The target was the bacterial type I-MYXAN CRISPR-associated protein Cas6/Cmx6, possibly a single domain of it.

Target sequence: MPRDLRDPIGSQTIDCAFPVQGETIPVDHGYPLYAALSAVPGVGPWLHDAADVAILSIRGRYVRPGRLQLNERSRLRLRLSAVDLPRTLLLTGKTIDIDGQPVTIGVPQTLLPRPAVALYAHVVTTRNGEDAQRFDAEIGRQLDAIEVTGKPTRGKRRVLRIKDKTVVGHSLLISELSADDSLRLQSLGLGGRRKMGCGVFVPWRG

Starting binder sequence: SDEEIREFVLGLFESFLKFIDKNKLSKKEKRELIKAMELLLEEEAKYLSDEDYVKRMKILRKRKAAI

Co-folded model of the target and the binder:
């Protein structure tokens, strides 16, 4: 059920999912994707300044070390306040350059968030994230700060390249969520670099 | 549900009109946005009644002509 403090669609968090067409992209594409979107006229300044936008990782088929092949199920998926969705429509039909690879963006569809008892992020980054105990403590602190009650389970260690830096994070499951807390967690995420695919939670598929 | 998607698409359309009216957009940006919104409505048409779809497409065509 949508929550709206200003109008029926106002500040509701939604996903906007664009089909994409192209050949391959890096498996680790969070930063190059953010950079590519930042270069789109009318989108870049807004994307740079937006506090509540997340960009999910594009899925595809592993075809060789470090590369994903794009297919008919591949999507550029933005999570944002619904009032900002019209600005993302400027992406429609554009060809962007992801690490030297042209990718053409199609017509989006909208996806409303659904509550779930368990949510999963492919990667969450925190300060000192290589230390598992410090990672767990920081996750607990952040869940408290956003007023979400749930059971974290840390998963696989993951390594990302962000511009010229190597960053460490972990996959993360948050279970035992109430409906309201699951929507809050999807809206707010955990950790930094949400515009590069980090800390963005989706329903767990088991 | 389909009904939740329908309600959202109708509300999104109203938000889109407010966005166009509230922001200083170039003629090129307005044309691109209106075209993108037409395409979005076509993609989501199965969730709309014929009346809802036709009414909104007429509004977009009128806005495009006025650029």
């Amino acid at each position: 059920m949508p929550r709206d403090l200003r109008d029926p669609i106002g500040s509701q968090t939604i996903d906007c999912a664009f089909p994409v067409q192209g050949e391959t992209i890096p498996v680790d594409h969070g930063y190059p994707l953010y950079a590519a979107l930042s270069a789109v006229p009318g989108v870049g300044p807004w994307l740079h300044d937006a506090a509540d936008v997340a960009i999910l990782s594009i899925r595809g088929r592993y075809v060789r070390p470090g590369r994903l092949q794009l297919n008919e199920r591949s999507r550029l998926r933005l999570r944002l306040s619904a009032v900002d969705l019209p600005r993302t429509l400027l992406l429609t039909g554009k060809t962007i350059d992801i690490d030297g690879q042209p990718v053409t963006i199609g017509v989006p569809q909208t996806l409303l968030p659904r509550p779930a008892v368990a949510l999963y992020a492919h990667v969450v980054t925190t300060r000192n994230g290589e230390d598992a105990q410090r990672f767990d403590a920081e996750i607990g602190r952040q869940l408290d700060a956003i007023e979400v009650t749930g059971k974290p389970t840390r998963g696989k260690r993951r390594v990302l390249r962000i511009k010229d830096k190597t960053v460490v994070g972990h996959s993360l499951l948050i279970s035992e969520l109430s409906a309201d807390d699951s929507l809050r967690l999807q809206s707010l995420g955990l950790g930094g670099r949400r515009k590069m695919g980090c800390g963005v939670f989706v329903p767990w598929r088991g | 549900s389909d009904e939740e998607i329908r309600e959202f698409v109708l509300g999104l359309f109203e938000s889109f009109l407010k966005f166009i009216d509230k922001n200083k957009l170039s003629k090129k940006e307005k044309r691109e946005l209106i075209k993108a919104m037409e395409l979005l409505l076509e993609e989501e048409a199965k969730y709309l009644s014929d009346e809802d779809y036709v009414k909104r497409m007429k509004i977009l065509r009128k806005r495009k002509a006025a650029i």

All structures and binding effects described here were predictions from computer-modelled interfaces, not measurements.

The first candidate carried p.Phe8Ala, in helix 1 of the binder. Phe8 had rested against the target's Ile9, Ile14, Ala82, Thr110 and Leu112. Predicted affinity was much lower. The variant could not be placed on the target with confidence, so its contacts were unknown. A methyl group probably could not fill the largely nonpolar space that the ring had occupied.

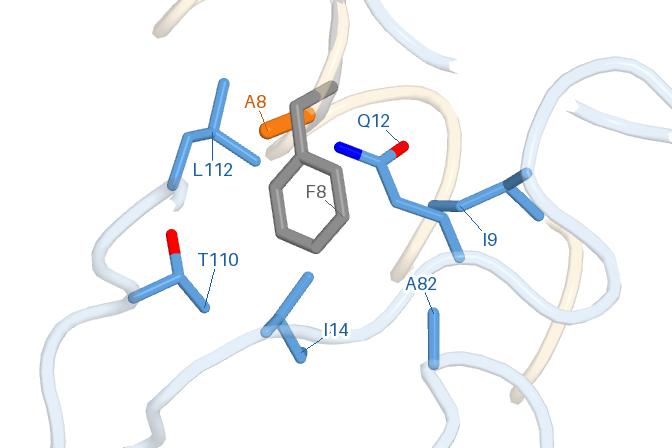
The p.Phe8Ala variant laid onto the earlier design's pose near target Ile9, Ile14, Ala82, Thr110 and Leu112, with the old side chain gray, the new one orange and target residues blue. Only one of the repeated predictions is pictured each time, with dashes for its possible hydrogen bonds; the text goes by what most predictions agree on, which may be fewer bonds.

The substitution p.Glu4Gln neutralized a helix 1 residue that had formed a salt bridge with target Arg114. Predicted affinity hardly changed, and the starting design was kept. Gln4 made no lasting contact, while binder Glu44 gained a hydrogen bond to target Thr110. Either the salt bridge contributed little or the new bond offset its loss.

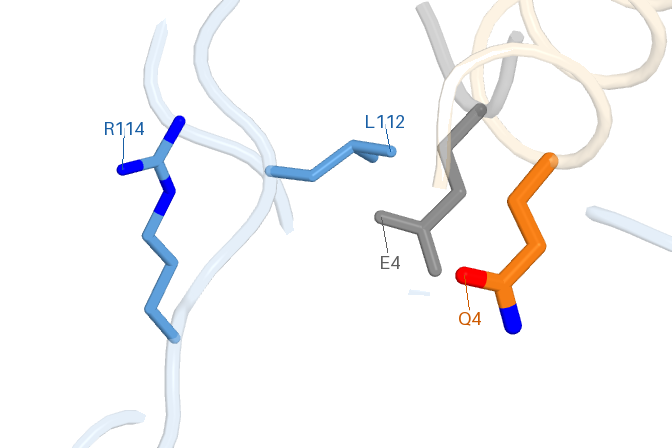
Binder p.Glu4Gln beside target Leu112 and Arg114.

In helix 2, p.Leu40Ile replaced a leucine that only grazed the target's Leu89, Val107 and Pro108. By the model, this candidate was less likely to bind than the starting design. No reliable pose emerged, so contacts could not explain the result. Isoleucine branches close to the backbone and may have been an awkward shape here.

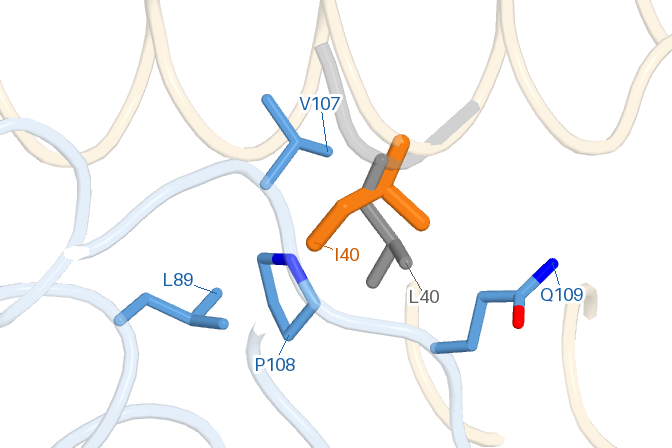
Binder p.Leu40Ile with target Leu89, Val107, Pro108 and Gln109.

Next came p.Ser15Ile, in helix 1, where the small polar serine had made only marginal contact with target Ile9, Val83 and Pro86. Predicted affinity was much higher, and this became the best design so far. Ile15 packed against all three residues and Ala82, probably filling a hydrophobic hollow that serine had left mostly empty. The gain came even though binder Glu4 lost its salt bridge and Phe8 lost contact with target Ala82.

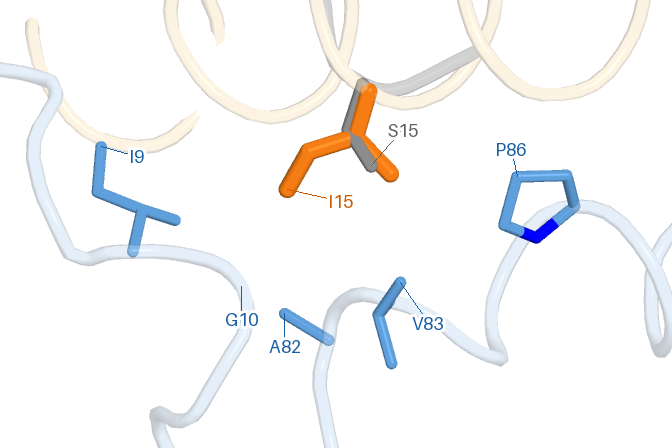
Binder p.Ser15Ile among target Ile9, Gly10, Ala82, Val83 and Pro86.

On that background, p.Phe8Tyr added a hydroxyl to the binder ring lying against target Ile9, Ile14, Thr110 and Leu112. The candidate was about as likely to bind, by the model, and was not adopted. Tyr8 kept Ile14 and Leu112, no longer packed against Ile9, and hydrogen-bonded to Thr110, which binder Leu40 now also pressed against. Together with the alanine result, this suggested that the ring's bulk mattered and the hydroxyl brought no net benefit.

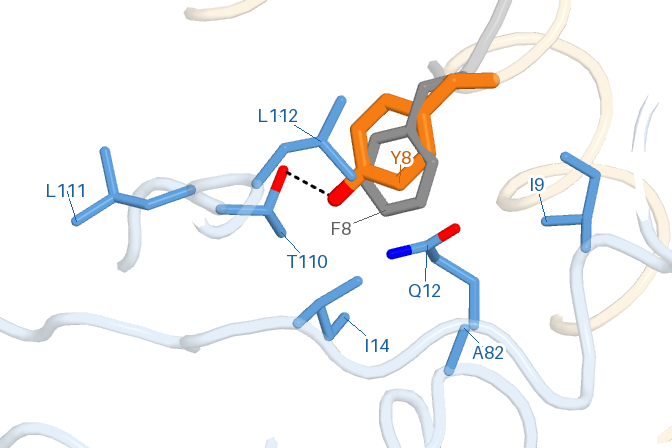
Binder p.Phe8Tyr with target Ile9, Ile14, Ala82, Thr110 and Leu112.

The substitution p.Arg56Phe lay in helix 3, at a position with no persistent target contact. It left predicted affinity essentially unchanged and was not kept. Phe56 did not engage the target either, so the added hydrophobic surface apparently had nothing there to pair with.

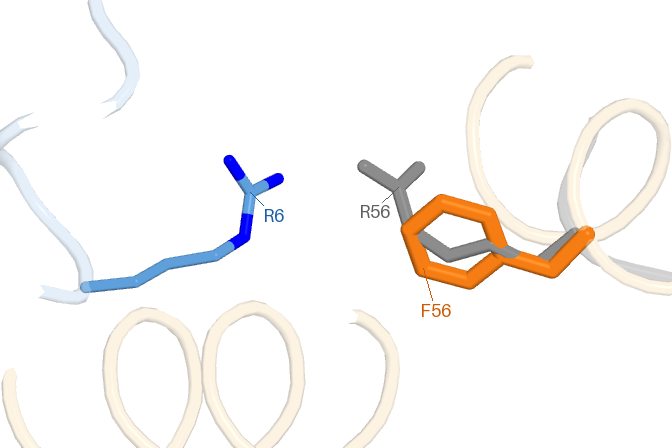
Binder p.Arg56Phe, shown with target Arg6.

With p.Glu44Met, helix 2 exchanged a carboxylate for a nonpolar side chain. Glu44 had hydrogen-bonded to target Thr110, including its backbone. The model rated this candidate much less likely to bind than the best design so far. Met44 only brushed Gln109 and Thr110. The likely cause was that exposed polar groups on this target strand lost their partner, with almost no packing gained in return.

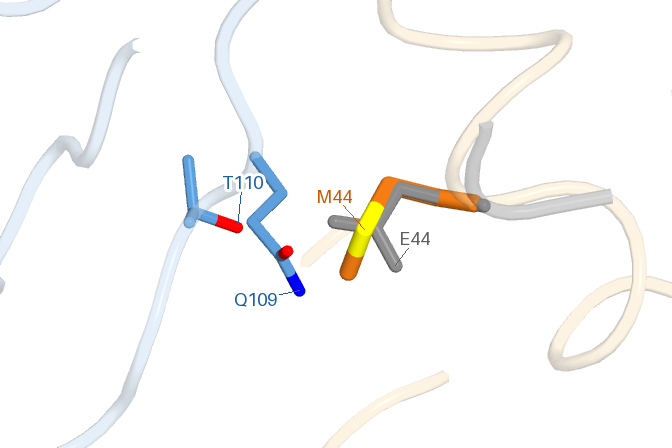
Binder p.Glu44Met next to target Gln109 and Thr110.

One position earlier, p.Glu43Arg reversed the charge of a binder residue that had lightly touched target Val107 and Pro108. Predicted affinity stayed about level, so Glu43 was retained. Arg43 lay against target Gln109, and binder Phe8 regained contact with Ala82. The position seemed to accept a long polar side chain of either charge.

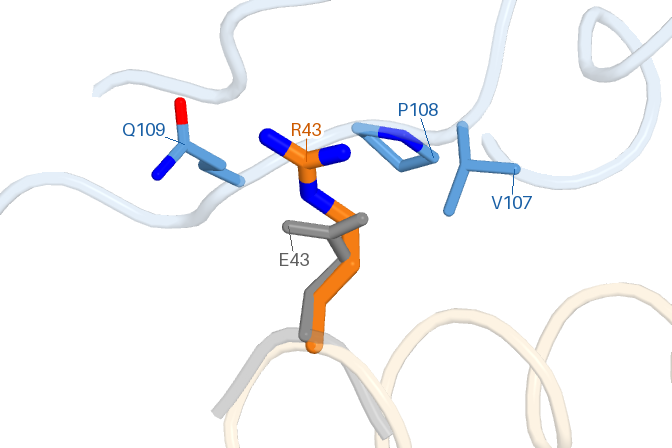
Binder p.Glu43Arg alongside target Val107, Pro108 and Gln109.

Another candidate introduced p.Leu10Trp in helix 1, where the leucine had no regular contact with the target. Predicted affinity was lower than for the best design so far. Trp10 also stayed clear of the target, so the contacts did not account for the drop. The large indole might have disturbed the binder's own packing.

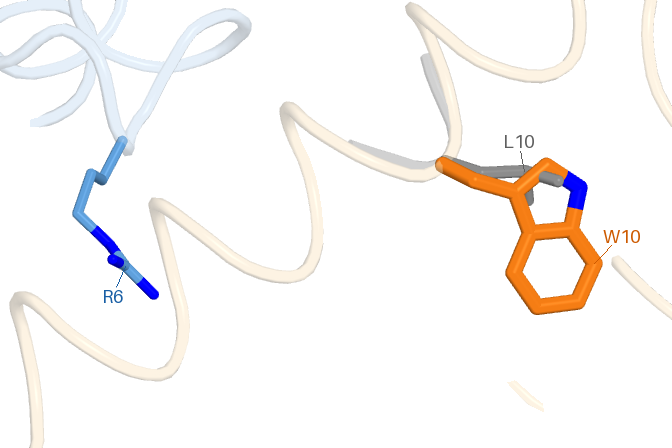
Binder p.Leu10Trp, shown with target Arg6.

The substitution p.Glu7Asp shortened an acidic side chain in helix 1 that had skimmed target Leu5 and Ile9. By the model, binding was neither more nor less likely, and the change was dropped. Asp7 still grazed Ile9, and binder Phe8 picked up target Ala82. Such a peripheral residue probably contributed little at either length.

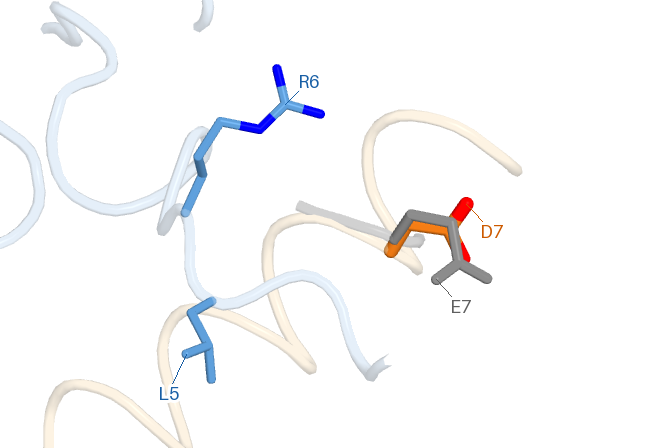
Binder p.Glu7Asp near target Leu5 and Arg6.

In p.Ile15Met, a flexible, unbranched side chain replaced the binder isoleucine seated against target Ile9, Ala82, Val83 and Pro86. This gave a much lower predicted affinity, and Ile15 stayed. Met15 packed only against Ala82 and Val83, although binder Phe8 also reached Ala82. Hydrophobicity alone seemed insufficient: the compact, branched isoleucine could touch Ile9 and Pro86 as well.

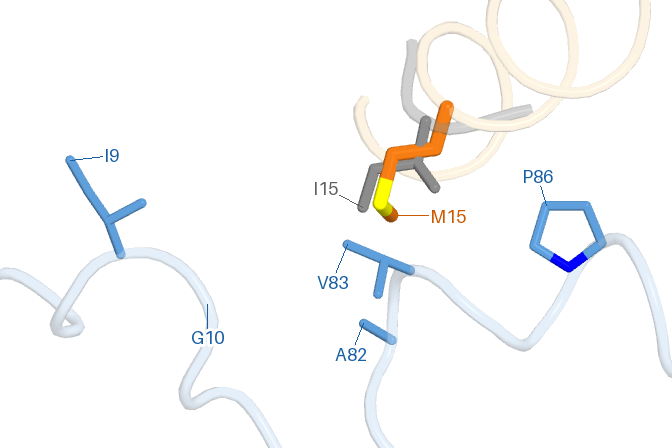
Binder p.Ile15Met among target Ile9, Gly10, Ala82, Val83 and Pro86.

The loop after binder helix 1 received p.Asn23Ala, at a residue that had only just reached target Arg87. There was no appreciable change in predicted affinity, and Asn23 was retained. Ala23 had no consistent target contact, which suggested that the faint touch at this edge had been dispensable.

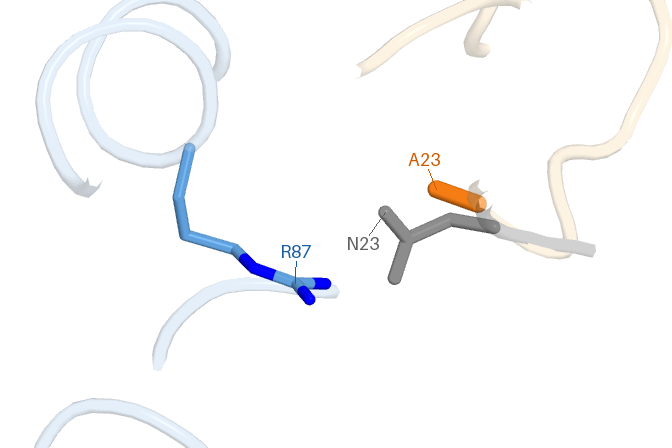
Binder p.Asn23Ala near target Arg87.

The substitution p.Leu33Gly removed a helix 2 side chain that had nestled against target Leu89 and Leu90. Binding became much less likely, by the model, and the candidate was set aside. Gly33 kept only a faint contact with Leu90. Losing the leucine-to-leucine packing probably uncovered a hydrophobic patch on the target helix, and glycine may also have loosened the binder's helix.

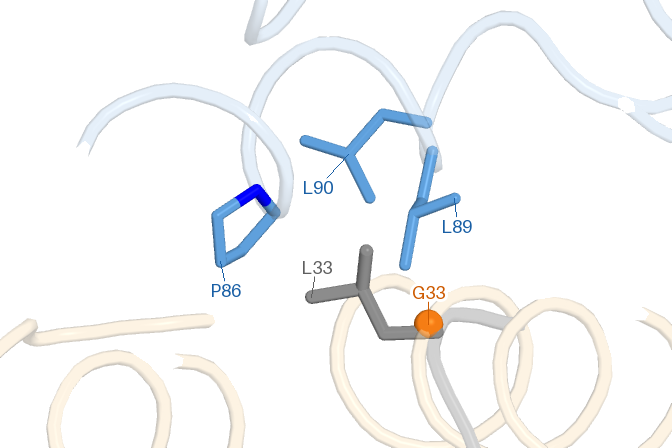
Binder p.Leu33Gly facing target Pro86, Leu89 and Leu90.

Position 40 was varied again with p.Leu40Tyr. In the best design so far, this binder leucine had sat loosely near target Leu85, Val107, Pro108, Gln109 and Thr110. Predicted affinity was higher, and the substitution was carried forward with Ile15. Tyr40 both packed against Thr110 and hydrogen-bonded to it, while target Ala82 traded its contact with binder Ile15 for one with Phe8. Tyrosine probably offered a reach and a polar tip that neither leucine nor isoleucine could supply.

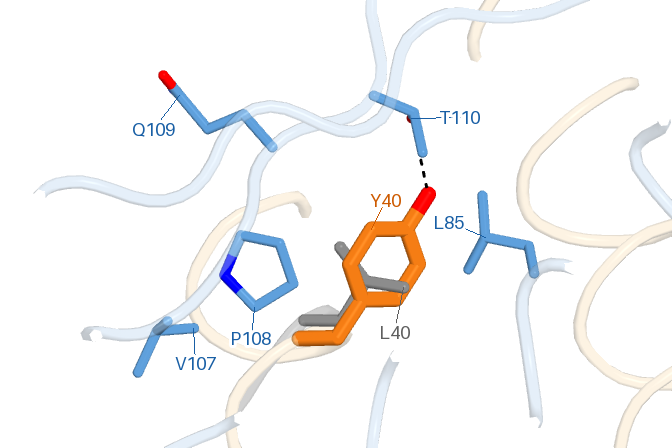
Binder p.Leu40Tyr with target Leu85, Val107, Pro108, Gln109 and Thr110.

The next candidate, p.Ile15Tyr, put an aromatic ring where the binder's isoleucine now contacted target Ile9, Val83 and Pro86. Against the Ile15 and Tyr40 design, it was much less likely to bind, by the model. Tyr15 kept Ile9 and Val83 and formed a hydrogen bond to target Asp7, but lost Pro86. Binder Tyr40 gained packing against Pro108. The ring probably fitted the hollow poorly, and like serine and methionine it failed to pack against Pro86. The new contacts did not compensate.

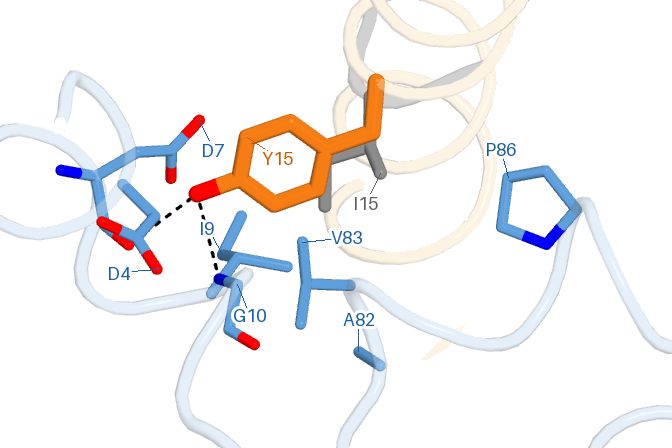
Binder p.Ile15Tyr with target Asp7, Ile9, Ala82, Val83 and Pro86.

Near the start of helix 1, p.Ile5Gln made a polar residue of one that had scarcely touched target Leu112. The model gave it a higher predicted affinity, and it joined Ile15 and Tyr40 in the best design so far. Gln5 formed hydrogen bonds with target Thr110, including its backbone. Binder Ile15 also recovered Ala82, and Tyr40 packed against Pro108. An amide can both donate and accept hydrogen bonds, which likely suited the exposed strand better than a hydrocarbon side chain did.

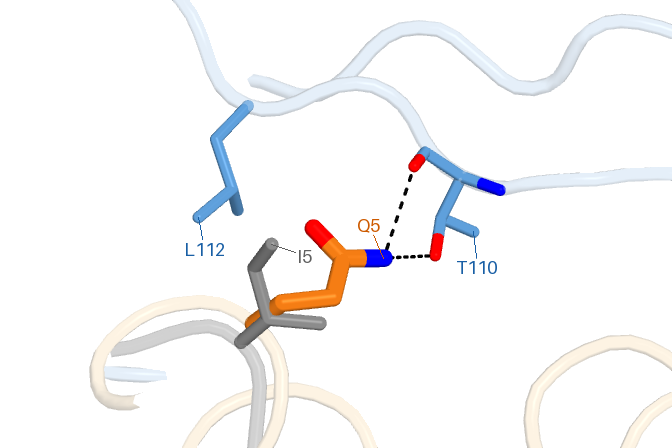
Binder p.Ile5Gln beside target Thr110 and Leu112.

In helix 2, p.Ala36Gly removed a methyl group that had leaned on target Leu89 and Thr92. Predicted affinity was comparable, and Ala36 was kept. Gly36 barely met Leu89. Elsewhere the binder lost the packing of Ile15 against Ala82, the packing of Glu29 against Leu90, and a hydrogen bond from Asn23 to Arg87. These contacts and the methyl group apparently counted for little in this design.

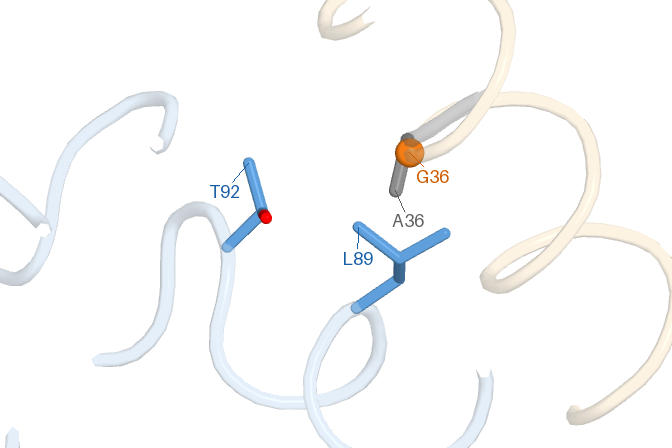
Binder p.Ala36Gly near target Leu89 and Thr92.

The substitution p.Leu12Arg placed a charge in helix 1 where the binder's leucine had packed against target Leu85. Predicted affinity was far lower than for the best design so far. Arg12 still contacted Leu85, but binder Gln5 lost its hydrogen bonds to Thr110 and Phe8 lost Ala82. A long, charged side chain was probably costly to bury in this nonpolar region and may have displaced the neighboring part of the helix.

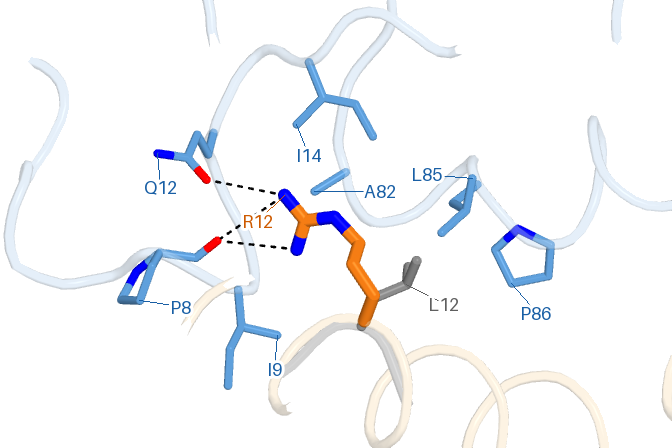
Binder p.Leu12Arg among target Ile9, Ile14, Ala82, Leu85 and Pro86.

The best design overall combined p.Ile5Gln, p.Ser15Ile and p.Leu40Tyr. Its predicted affinity was much higher than that of the starting design, and its interface was modelled with confidence.

Final binder sequence: SDEEQREFVLGLFEIFLKFIDKNKLSKKEKRELIKAMELYLEEEAKYLSDEDYVKRMKILRKRKAAI

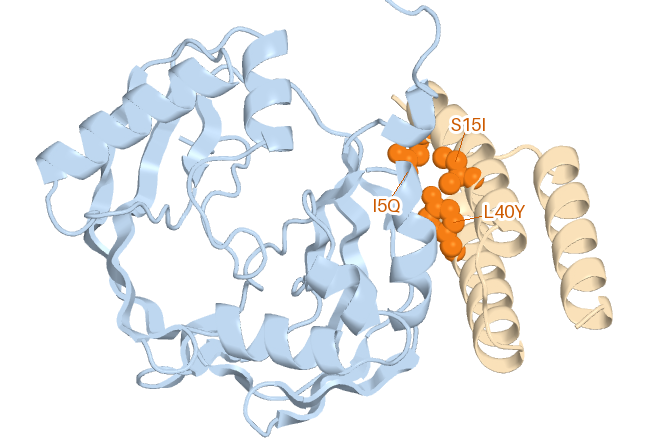
The whole final complex, with the target pale blue, the binder pale orange and the side chains that differ from the start as orange spheres.

The predictions favored a binder that covered the target's hydrophobic surface with closely fitting side chains from helices 1 and 2. Binder position 8 called for an aromatic ring, phenylalanine or tyrosine, against target Ile14 and Leu112. Position 15 did best with isoleucine among target Ile9, Ala82, Val83 and Pro86. Leucine was preferred at position 12, against target Leu85, and at position 33, against Leu89 and Leu90. Binder Phe16, Phe19, Met37 and Leu39 added packing, and Glu32 formed a salt bridge with target Lys94, but none of these was varied.

The predictions also favored hydrogen-bonding partners around target Thr110, supplied by binder Gln5, Tyr40 and Glu44. The substitutions tried at binder positions 4, 7, 23, 36, 43 and 56 made little difference. The model disfavored stripping away the bulk at positions 8 or 33, a charged arginine at 12, and serine, methionine or tyrosine at 15. It also disfavored isoleucine at 40, methionine in place of Glu44, and tryptophan at the noncontacting position 10.